# Nanobody replacements against Epiphyas postvittana pheromone-binding protein 2

The surface covered by the modelled nanobody comprised several helical segments and neighbouring loops of pheromone-binding protein 2 from the moth Epiphyas postvittana. It presented a mixture of hydrophobic, polar and charged side chains. All structures and effects on binding described here were computational predictions, not measurements.

Target sequence: SQDVVKDMSLNFRKGLDACKKELNLPDTINSDFNRFWNDDHVVTNRDTGCAIMCLSSKLELVSDTGLHHGNTLEYAKQHGADDTVAQQIVDLLHSCAQAVPDLEDPCLKVLEWAKCFKAEIHKLNWAPSAEVMAAEMLAEV

Starting nanobody: QLQLVESGGGLVQAGGSMRLSCAASRNIVGYYMGWHRQAPGKQRELVAKISFDGTDYADSVKGRFTISRDNTKNTVYLQMNSLKVEDTAVYYCAADRFFSKNPYWGQGTQVTVSS

Backbone model:
Amino acid sequence: SQDVVKDMSLNFRKGLDACKKELNLPDTINSDFNRFWNDDHVVTNRDTGCAIMCLSSKLELVSDTGLHHGNTLEYAKQHGADDTVAQQIVDLLHSCAQAVPDLEDPCLKVLEWAKCFKAEIHKLNWAPSAEVMAAEMLAEV
Amino acid sequence: QLQLVESGGGLVQAGGSMRLSCAASRNIVGYYMGWHRQAPGKQRELVAKISFDGTDYADSVKGRFTISRDNTKNTVYLQMNSLKVEDTAVYYCAADRFFSKNPYWGQGTQVTVSS
């Protein structure tokens, strides 16, 4: 569901300033989060991968043992997913985790994980449009 | 590929303090960093680990040891206070990755606590 993915994404990024401060990451990664769902945007910045890992950990969606199935399922439901949609989202995150190469660099590995998820969400037509994401981010001012 | 080099070990009197350092050959942001120890004839055991804002300690060291990291220096520290003879062991730095089965290990540094 497009609204579910939109709401999850807006909540997910709320910790970005804290993660940037903790990890000493530059403001240049903001554009990757602003444009993440844009079909023509390719995310290559390692620092964005580090930020995604930090955000996932702060929301308790991941740990050193991997993706937390129950917490991730509940996170999707809290943002409007019914049982079927929540299960689909969690299943995509698991299948993407199995598909990414075992890269030495954990931030690049997380980045590949996120890119796989983005691609699968686009296949479902659940990606929020750039116009919708921009409007929601402006409303936050 | 990631290389970890421990330093700071040595001989210390019971009740004393010591700080171990683990220098990494690459940026440690994103790794789950930890310290383990192995006394002679015993299995290696977790002492402390650090992730994003979270730390965890073995019960036997809680309140006495503090793990920390400096991402600008790619270094992890173990501050050991109120040392006891039973803390005598080789201390190993470990780095683990998201979805990884195989941590990277350092060579170890000896800590000997004399009574």
């Amino acid at each position: 569901s497009q609204d579910v993915v939109k709401d999850m994404s807006l909540n997910f990024r709320k910790g970005l300033d804290a993660c940037k401060k903790e990890l000493n990451l530059p403001d240049t990664i903001n554009s990757d989060f602003n444009r993440f769902w844009n079909d023509d945007h390719v995310v290559t910045n390692r620092d964005t991968g580090c930020a995604i890992m930090c955000l996932s950990s702060k929301l308790e969606l991941v740990s050193d043992t991997g993706l937390h199935h129950g917490n991730t399922l509940e996170y999707a439901k809290q943002h409007g997913a019914d049982d079927t949609v929540a299960q689909q989202i969690v299943d995509l995150l698991h299948s993407c985790a199995q598909a990414v190469p075992d890269l030495e660099d954990p931030c690049l590995k997380v980045l590949e994980w996120a890119k796989c998820f983005k691609a699968e969400i686009h296949k479902l037509n659940w990606a929020p449009s750039a116009e919708v994401m921009a409007a929601e981010m402006l409303a936050e001012v | 590929q990631l290389q970890l080099v421990e330093s700071g070990g040595g001989l210390v009197q019971a009740g004393g303090s010591m700080r171990l350092s683990c220098a990494a050959s690459r940026n440690i942001v994103g790794y789950y960093m930890g310290w383990h120890r192995q006394a002679p004839g015993k299995q290696r055991e977790l002492v402390a680990k650090i992730s994003f804002d979270g730390t965890d300690y073995a019960d036997s060291v809680k309140g006495r040891f503090t793990i920390s990291r400096d991402n600008t220096k790619n270094t992890v520290y173990l501050q050991m206070n109120s040392l006891k003879v039973e803390d005598t062991a080789v201390y190993y730095c470990a780095a683990d990755r998201f979805f990884s089965k195989n941590p990277y290990w350092g060579q170890g540094t000896q800590v000997t606590v004399s009574s």

Residues were numbered sequentially along each chain, not by an antibody scheme. Each mutant was built from and compared with the working design, the best sequence up to that point.

## 1. F98L

F98L altered CDR3 of the starting nanobody, which had no reliable placement on the target, so the contacts of Phe98 were unknown. The replacement shifted predicted binding very favorably and was kept.

Leu98 rested against target Val62 and Gly66, and its backbone hydrogen-bonded to target Lys109. A smaller aliphatic side chain probably fitted this spot more easily than a rigid ring.

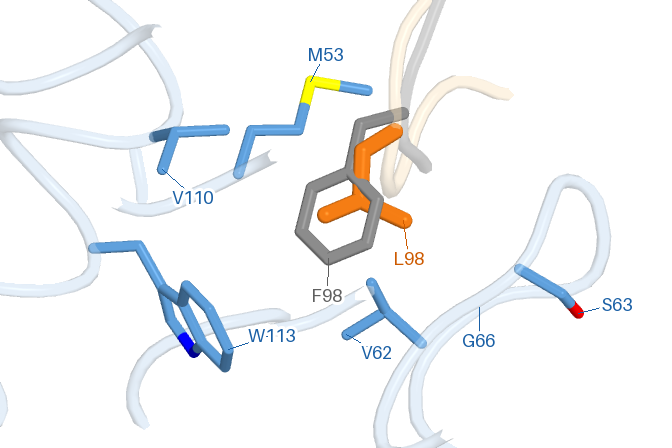
F98L, with the old side chain in gray, the new one in orange, and target Met53, Val62, Ser63, Gly66, Val110 and Trp113 in blue. These views use one predicted model apiece and draw its polar contacts as dashes; only those that persist from model to model count as bonds in the text.

## 2. Y31R/F99L

Y31R/F99L replaced two aromatic residues. In CDR1, Tyr31 had touched target Pro106 and hydrogen-bonded to the Glu104 backbone. In CDR3, Phe99 had nestled among target Gly66, Leu67, Ala97 and Trp113, its backbone bonding to Lys109. The predicted consequence for complex formation was a large loss, and the pair was dropped.

The mutant could not be placed with confidence. Either ring may have been an anchor, but their effects were not separated.

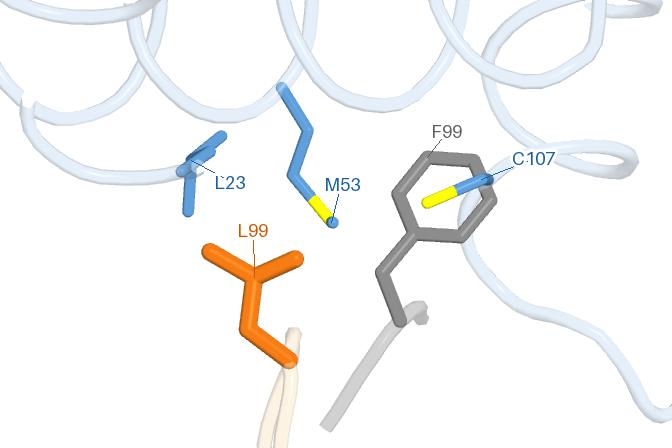
F99L, with the previous binder overlaid on the new pose and target Leu23, Met53 and Cys107 drawn.

## 3. S100W

S100W enlarged a CDR3 serine that had only grazed target Asp102 and Lys109. Carrying it, the binder was expected to attach far less firmly, so serine stayed.

No dependable model of the complex emerged. Tryptophan may have been too bulky to sit beside binder Leu98 and Phe99 without disturbing them.

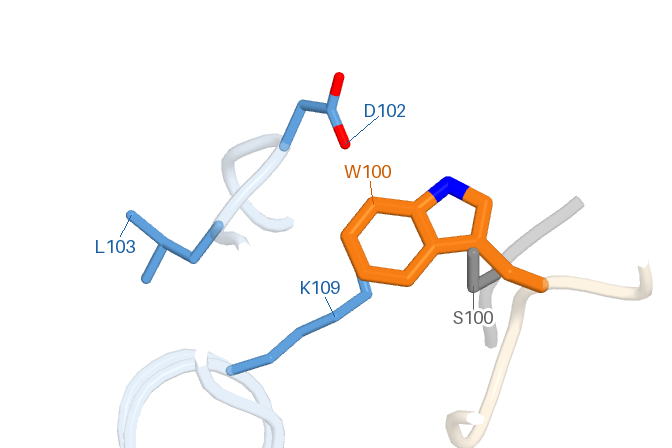
S100W with target Asp102, Leu103 and Lys109.

## 4. R26H/D53N

R26H/D53N changed Arg26 in CDR1, which had formed a salt bridge with target Glu104, and Asp53 in CDR2, which had brushed target Ser57, Val62 and Ser63. Placed in the working design, the pair shifted computed binding favorably and was carried forward.

His26 hardly reached target Glu104, and binder Tyr104 stopped packing against it. Asn53, however, hydrogen-bonded to the backbone of target Ser57 and Val62 and lay against Ser57 and Ser63. An amide can donate hydrogen bonds to backbone carbonyls where a carboxylate cannot, a plausible explanation that this pair alone could not establish.

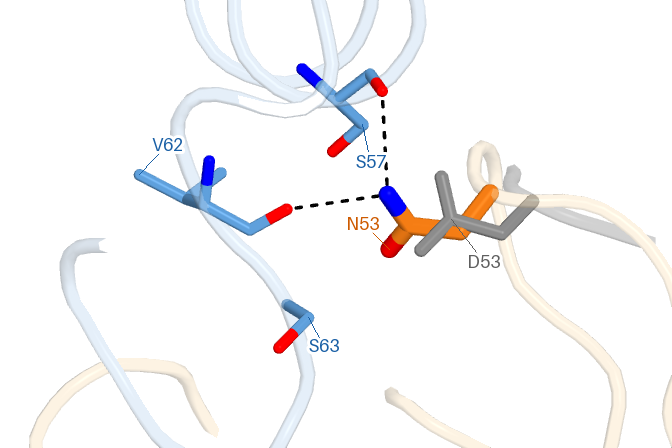
D53N with target Ser57, Val62 and Ser63.

## 5. N53Y

N53Y put a ring in place of the CDR2 amide bonded to the backbone of target Ser57 and Val62. The modelled result for complex formation was a large loss, and the mutant was set aside.

Tyr53 still lay against target Ser57 and Ser63, but the hydrogen bonds were gone. Packing alone apparently could not substitute for them.

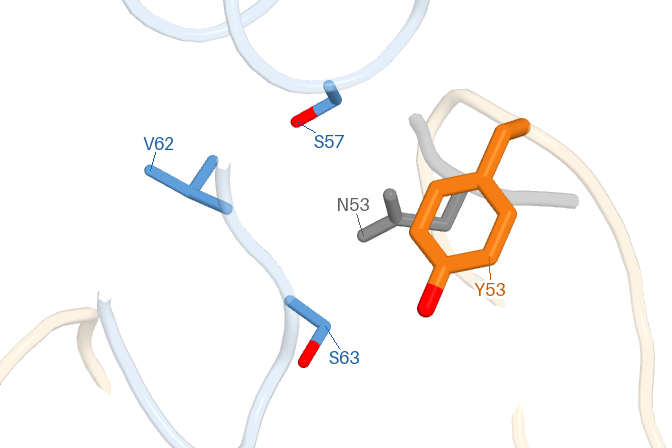
N53Y beside target Ser57, Val62 and Ser63.

## 6. N53R

N53R exchanged the same backbone-binding asparagine for a long, positive side chain. With it, the binder was predicted to hold less firmly, and Asn53 remained.

Arg53 touched target Ser57 and formed a salt bridge with Glu60, while binder Asn27 and Val29 picked up contacts with target Arg46. These evidently did not make up for the lost hydrogen bonds, which a short amide seemed better shaped to form.

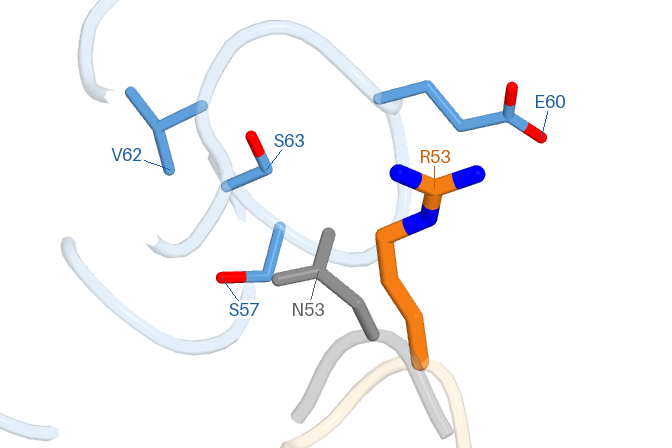
N53R with target Ser57, Glu60, Val62 and Ser63.

## 7. Y104R

Y104R replaced a tyrosine at the end of CDR3 that had only marginal contact with target Glu104. It nudged predicted binding in a slightly favorable direction and entered the working design.

Binder Arg104 formed a salt bridge with that glutamate, and framework Gln1 also settled against it. Charge complementarity with this acidic target loop probably supplied the small benefit.

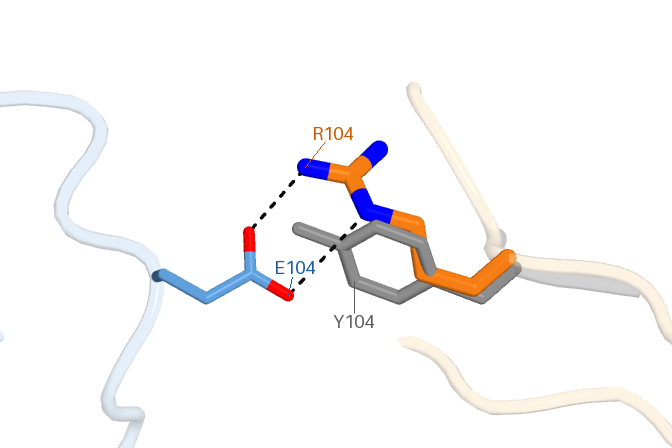
Binder replacement Y104R with target Glu104.

## 8. L98I

L98I swapped in an isomer of the CDR3 leucine that had rested on target Val62 and Gly66. It made essentially no difference to computed complex formation, so Leu98 was retained.

Ile98 touched target Met53, Val62 and Val110 and preserved the backbone bond to Lys109, while binder Gln1, Val29 and Phe52 lost some packing. The site appeared to accept either aliphatic shape.

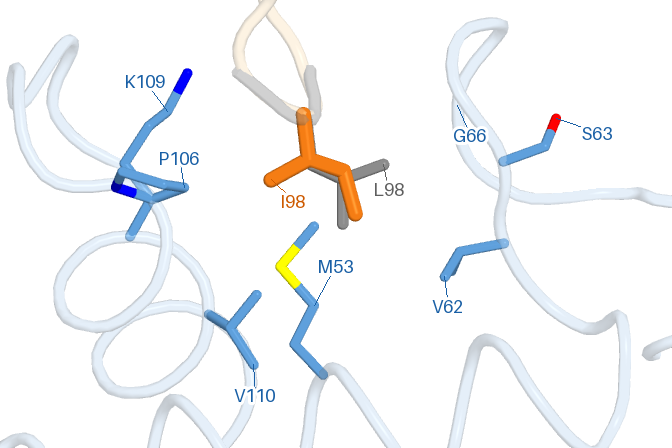
L98I among target Met53, Val62, Ser63, Gly66, Pro106, Lys109 and Val110.

## 9. V29I/M33N

V29I/M33N altered CDR1, where Val29 had leaned on target Leu23 and Cys50 and Met33 had made no lasting target contact. Carrying both replacements, the binder was expected to attach slightly more firmly, and both were kept.

Ile29 met the same partners as valine, and Asn33 did not engage the target. Isoleucine may have filled the hydrophobic patch more fully, but the contacts did not reveal which replacement helped.

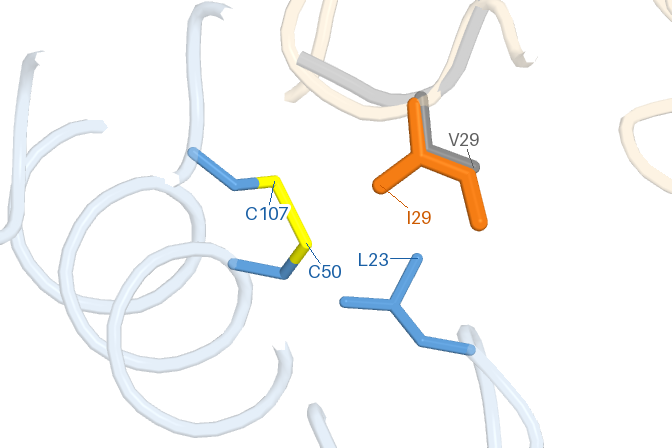
V29I with target Leu23, Cys50 and Cys107.

## 10. P103D

P103D changed a CDR3 proline with no persistent target contact. In the working design, it left predicted binding about where it was and was not adopted.

Asp103 likewise stayed off the target, although binder Tyr31 gained a hydrogen bond to target Glu104. The position probably lay too far from the interface to matter much.

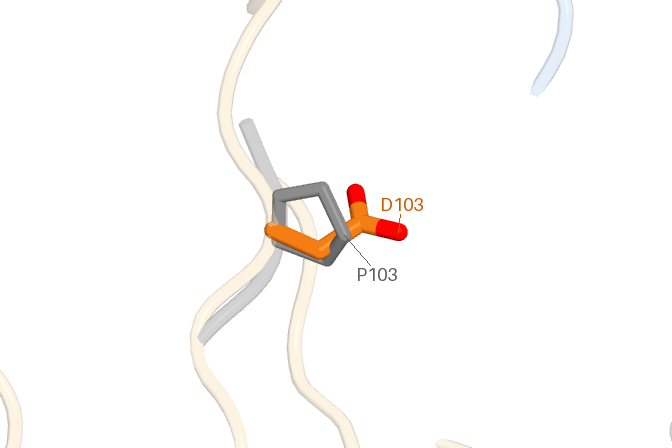
P103D, with no target residue near enough to draw.

## 11. I29V/Y32Q

I29V/Y32Q shrank two CDR1 side chains. Ile29 had touched target Leu23 and Cys50, while Tyr32 had covered target Met53, Ser63 and Asp64 and bonded to the Ser63 backbone. The computed consequence for the complex was a large loss, and the pair was discarded.

Val29 only skimmed the target, and Gln32 held just Asp64, through packing and a bond to its backbone. Binder Asn53 lost its bond to target Val62, and CDR3 contacts shifted. Because valine had been tolerated earlier, losing the tyrosine was the likelier cause, though it was not tested alone.

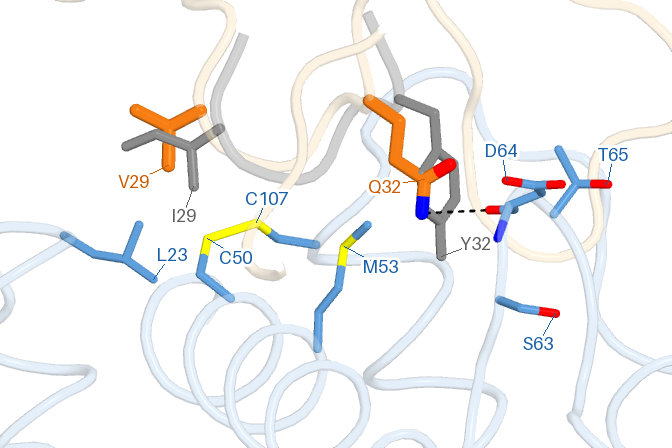
I29V/Y32Q with target Leu23, Cys50, Met53, Ser63, Asp64, Thr65 and Cys107.

## 12. H26R

H26R restored the original CDR1 arginine in place of a histidine that by then had no stable target contact. The binder was predicted to attach about as firmly as before, and His26 stayed.

Arg26 formed a salt bridge with target Asp105, to no evident benefit. This indifference suggested that D53N had driven the gain in mutant 4.

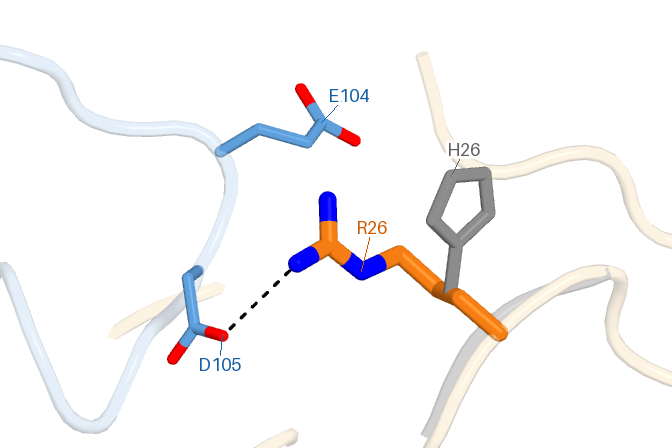
H26R with target Glu104 and Asp105.

## 13. D96R

D96R reversed the charge of a CDR3 residue that had not consistently touched the target. Modelled binding stayed roughly where it was, so the working design kept Asp96.

Arg96 lay against target Asp64 and bonded to its backbone. Other hydrogen bonds appeared, but the losses included the salt bridge from binder Arg104 to target Glu104. The changes may have cancelled out.

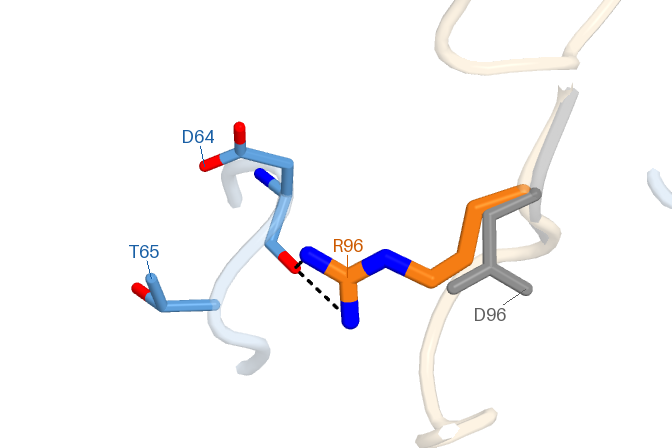
D96R with target Asp64 and Thr65.

## 14. N53L/F99I

N53L/F99I removed the CDR2 amide bonded to target Ser57 and Val62, along with the CDR3 ring seated against target Gly66, Leu67, Ala97 and Trp113. The prediction for complex formation was a large loss, and neither replacement was kept.

The mutant had no trustworthy placement. Leucine's side chain cannot hydrogen-bond, and isoleucine offers less surface than phenylalanine, so either or both could have been responsible.

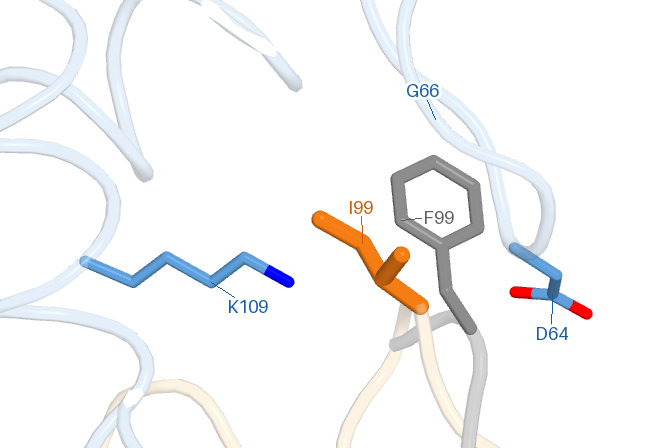
F99I, with the previous binder superimposed on the new pose and target Asp64, Gly66 and Lys109 drawn.

## 15. R104K

R104K replaced the CDR3 arginine paired with target Glu104. With lysine, the binder was expected to attach with about equal firmness, and arginine was retained.

Lys104 maintained the salt bridge, although binder Leu2 lost its backbone bond to the same glutamate. Positive charge seemed to matter more than which side chain carried it.

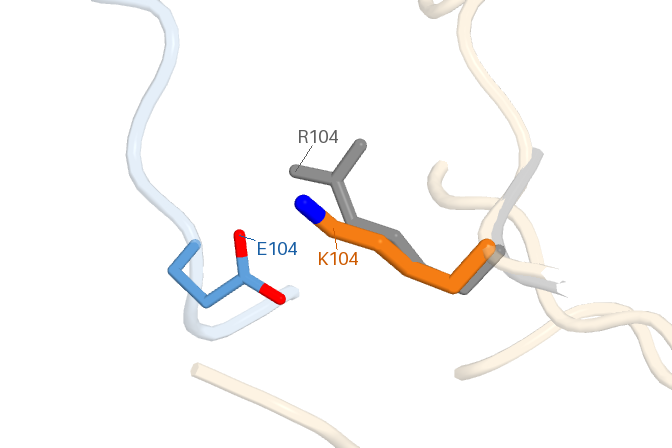
Binder replacement R104K with target Glu104.

## 16. Y31F/L98F

Y31F/L98F removed the hydroxyl of CDR1 Tyr31, which had bonded to the backbone of target Glu104, and returned a ring to CDR3 where Leu98 had touched target Met53, Val62 and Gly66. The pair shifted predicted binding unfavorably and was rejected.

Phe31 still lay on target Pro106 but lacked the hydrogen bond, and binder Arg97 lost its packing on that proline. Phe98 met target Met53, Val62, Val110 and Trp113, but not Gly66. The missing hydroxyl, the added bulk or both may have caused the decline.

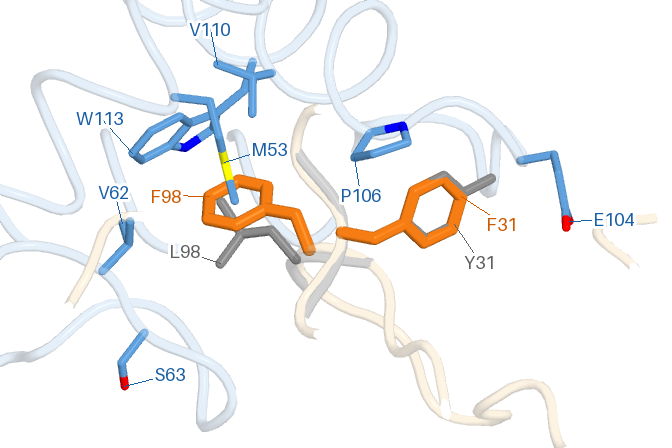
Y31F/L98F with target Met53, Val62, Ser63, Glu104, Pro106, Val110 and Trp113.

## The final design and the target's preferences

The best design overall was mutant 9, carrying R26H/V29I/M33N/D53N/F98L/Y104R. Its predicted binding was far better than that of the start, and its interface was modelled with confidence.

Final sequence: QLQLVESGGGLVQAGGSMRLSCAASHNIIGYYNGWHRQAPGKQRELVAKISFNGTDYADSVKGRFTISRDNTKNTVYLQMNSLKVEDTAVYYCAADRLFSKNPRWGQGTQVTVSS

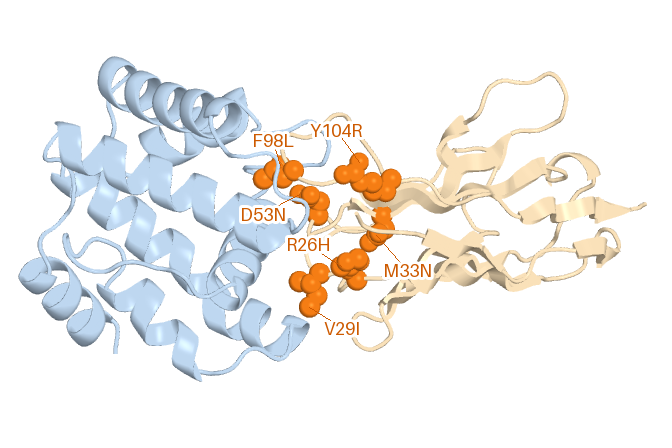
The final complex, with the target in pale blue, the binder in pale orange and side chains that differ from the start as orange spheres.

The predictions favored a hydrophobic centre in CDR3: leucine or isoleucine at binder position 98, against target Met53 and Val62, beside binder Phe99 on target Leu67 and Trp113. Binder Ile29 and Phe52 extended the packing to target Leu23. Around this centre, they favored hydrogen bonds to the target's backbone, made by binder Tyr31, Tyr32 and especially Asn53, whose short, neutral amide outperformed the alternatives tried.

A positive side chain at binder position 104, facing target Glu104, was mildly favored. Binder Arg97 paired with target Asp102 and Glu104, and binder Lys49 with target Asp64, though neither was varied. The replacements tried at binder positions 26, 96 and 103 mattered little.

The predictions argued against tyrosine or arginine at binder position 53, phenylalanine at 98 and tryptophan at 100. They also favored leaving binder Tyr31, Tyr32 and Phe99 intact, although that evidence came only from paired replacements.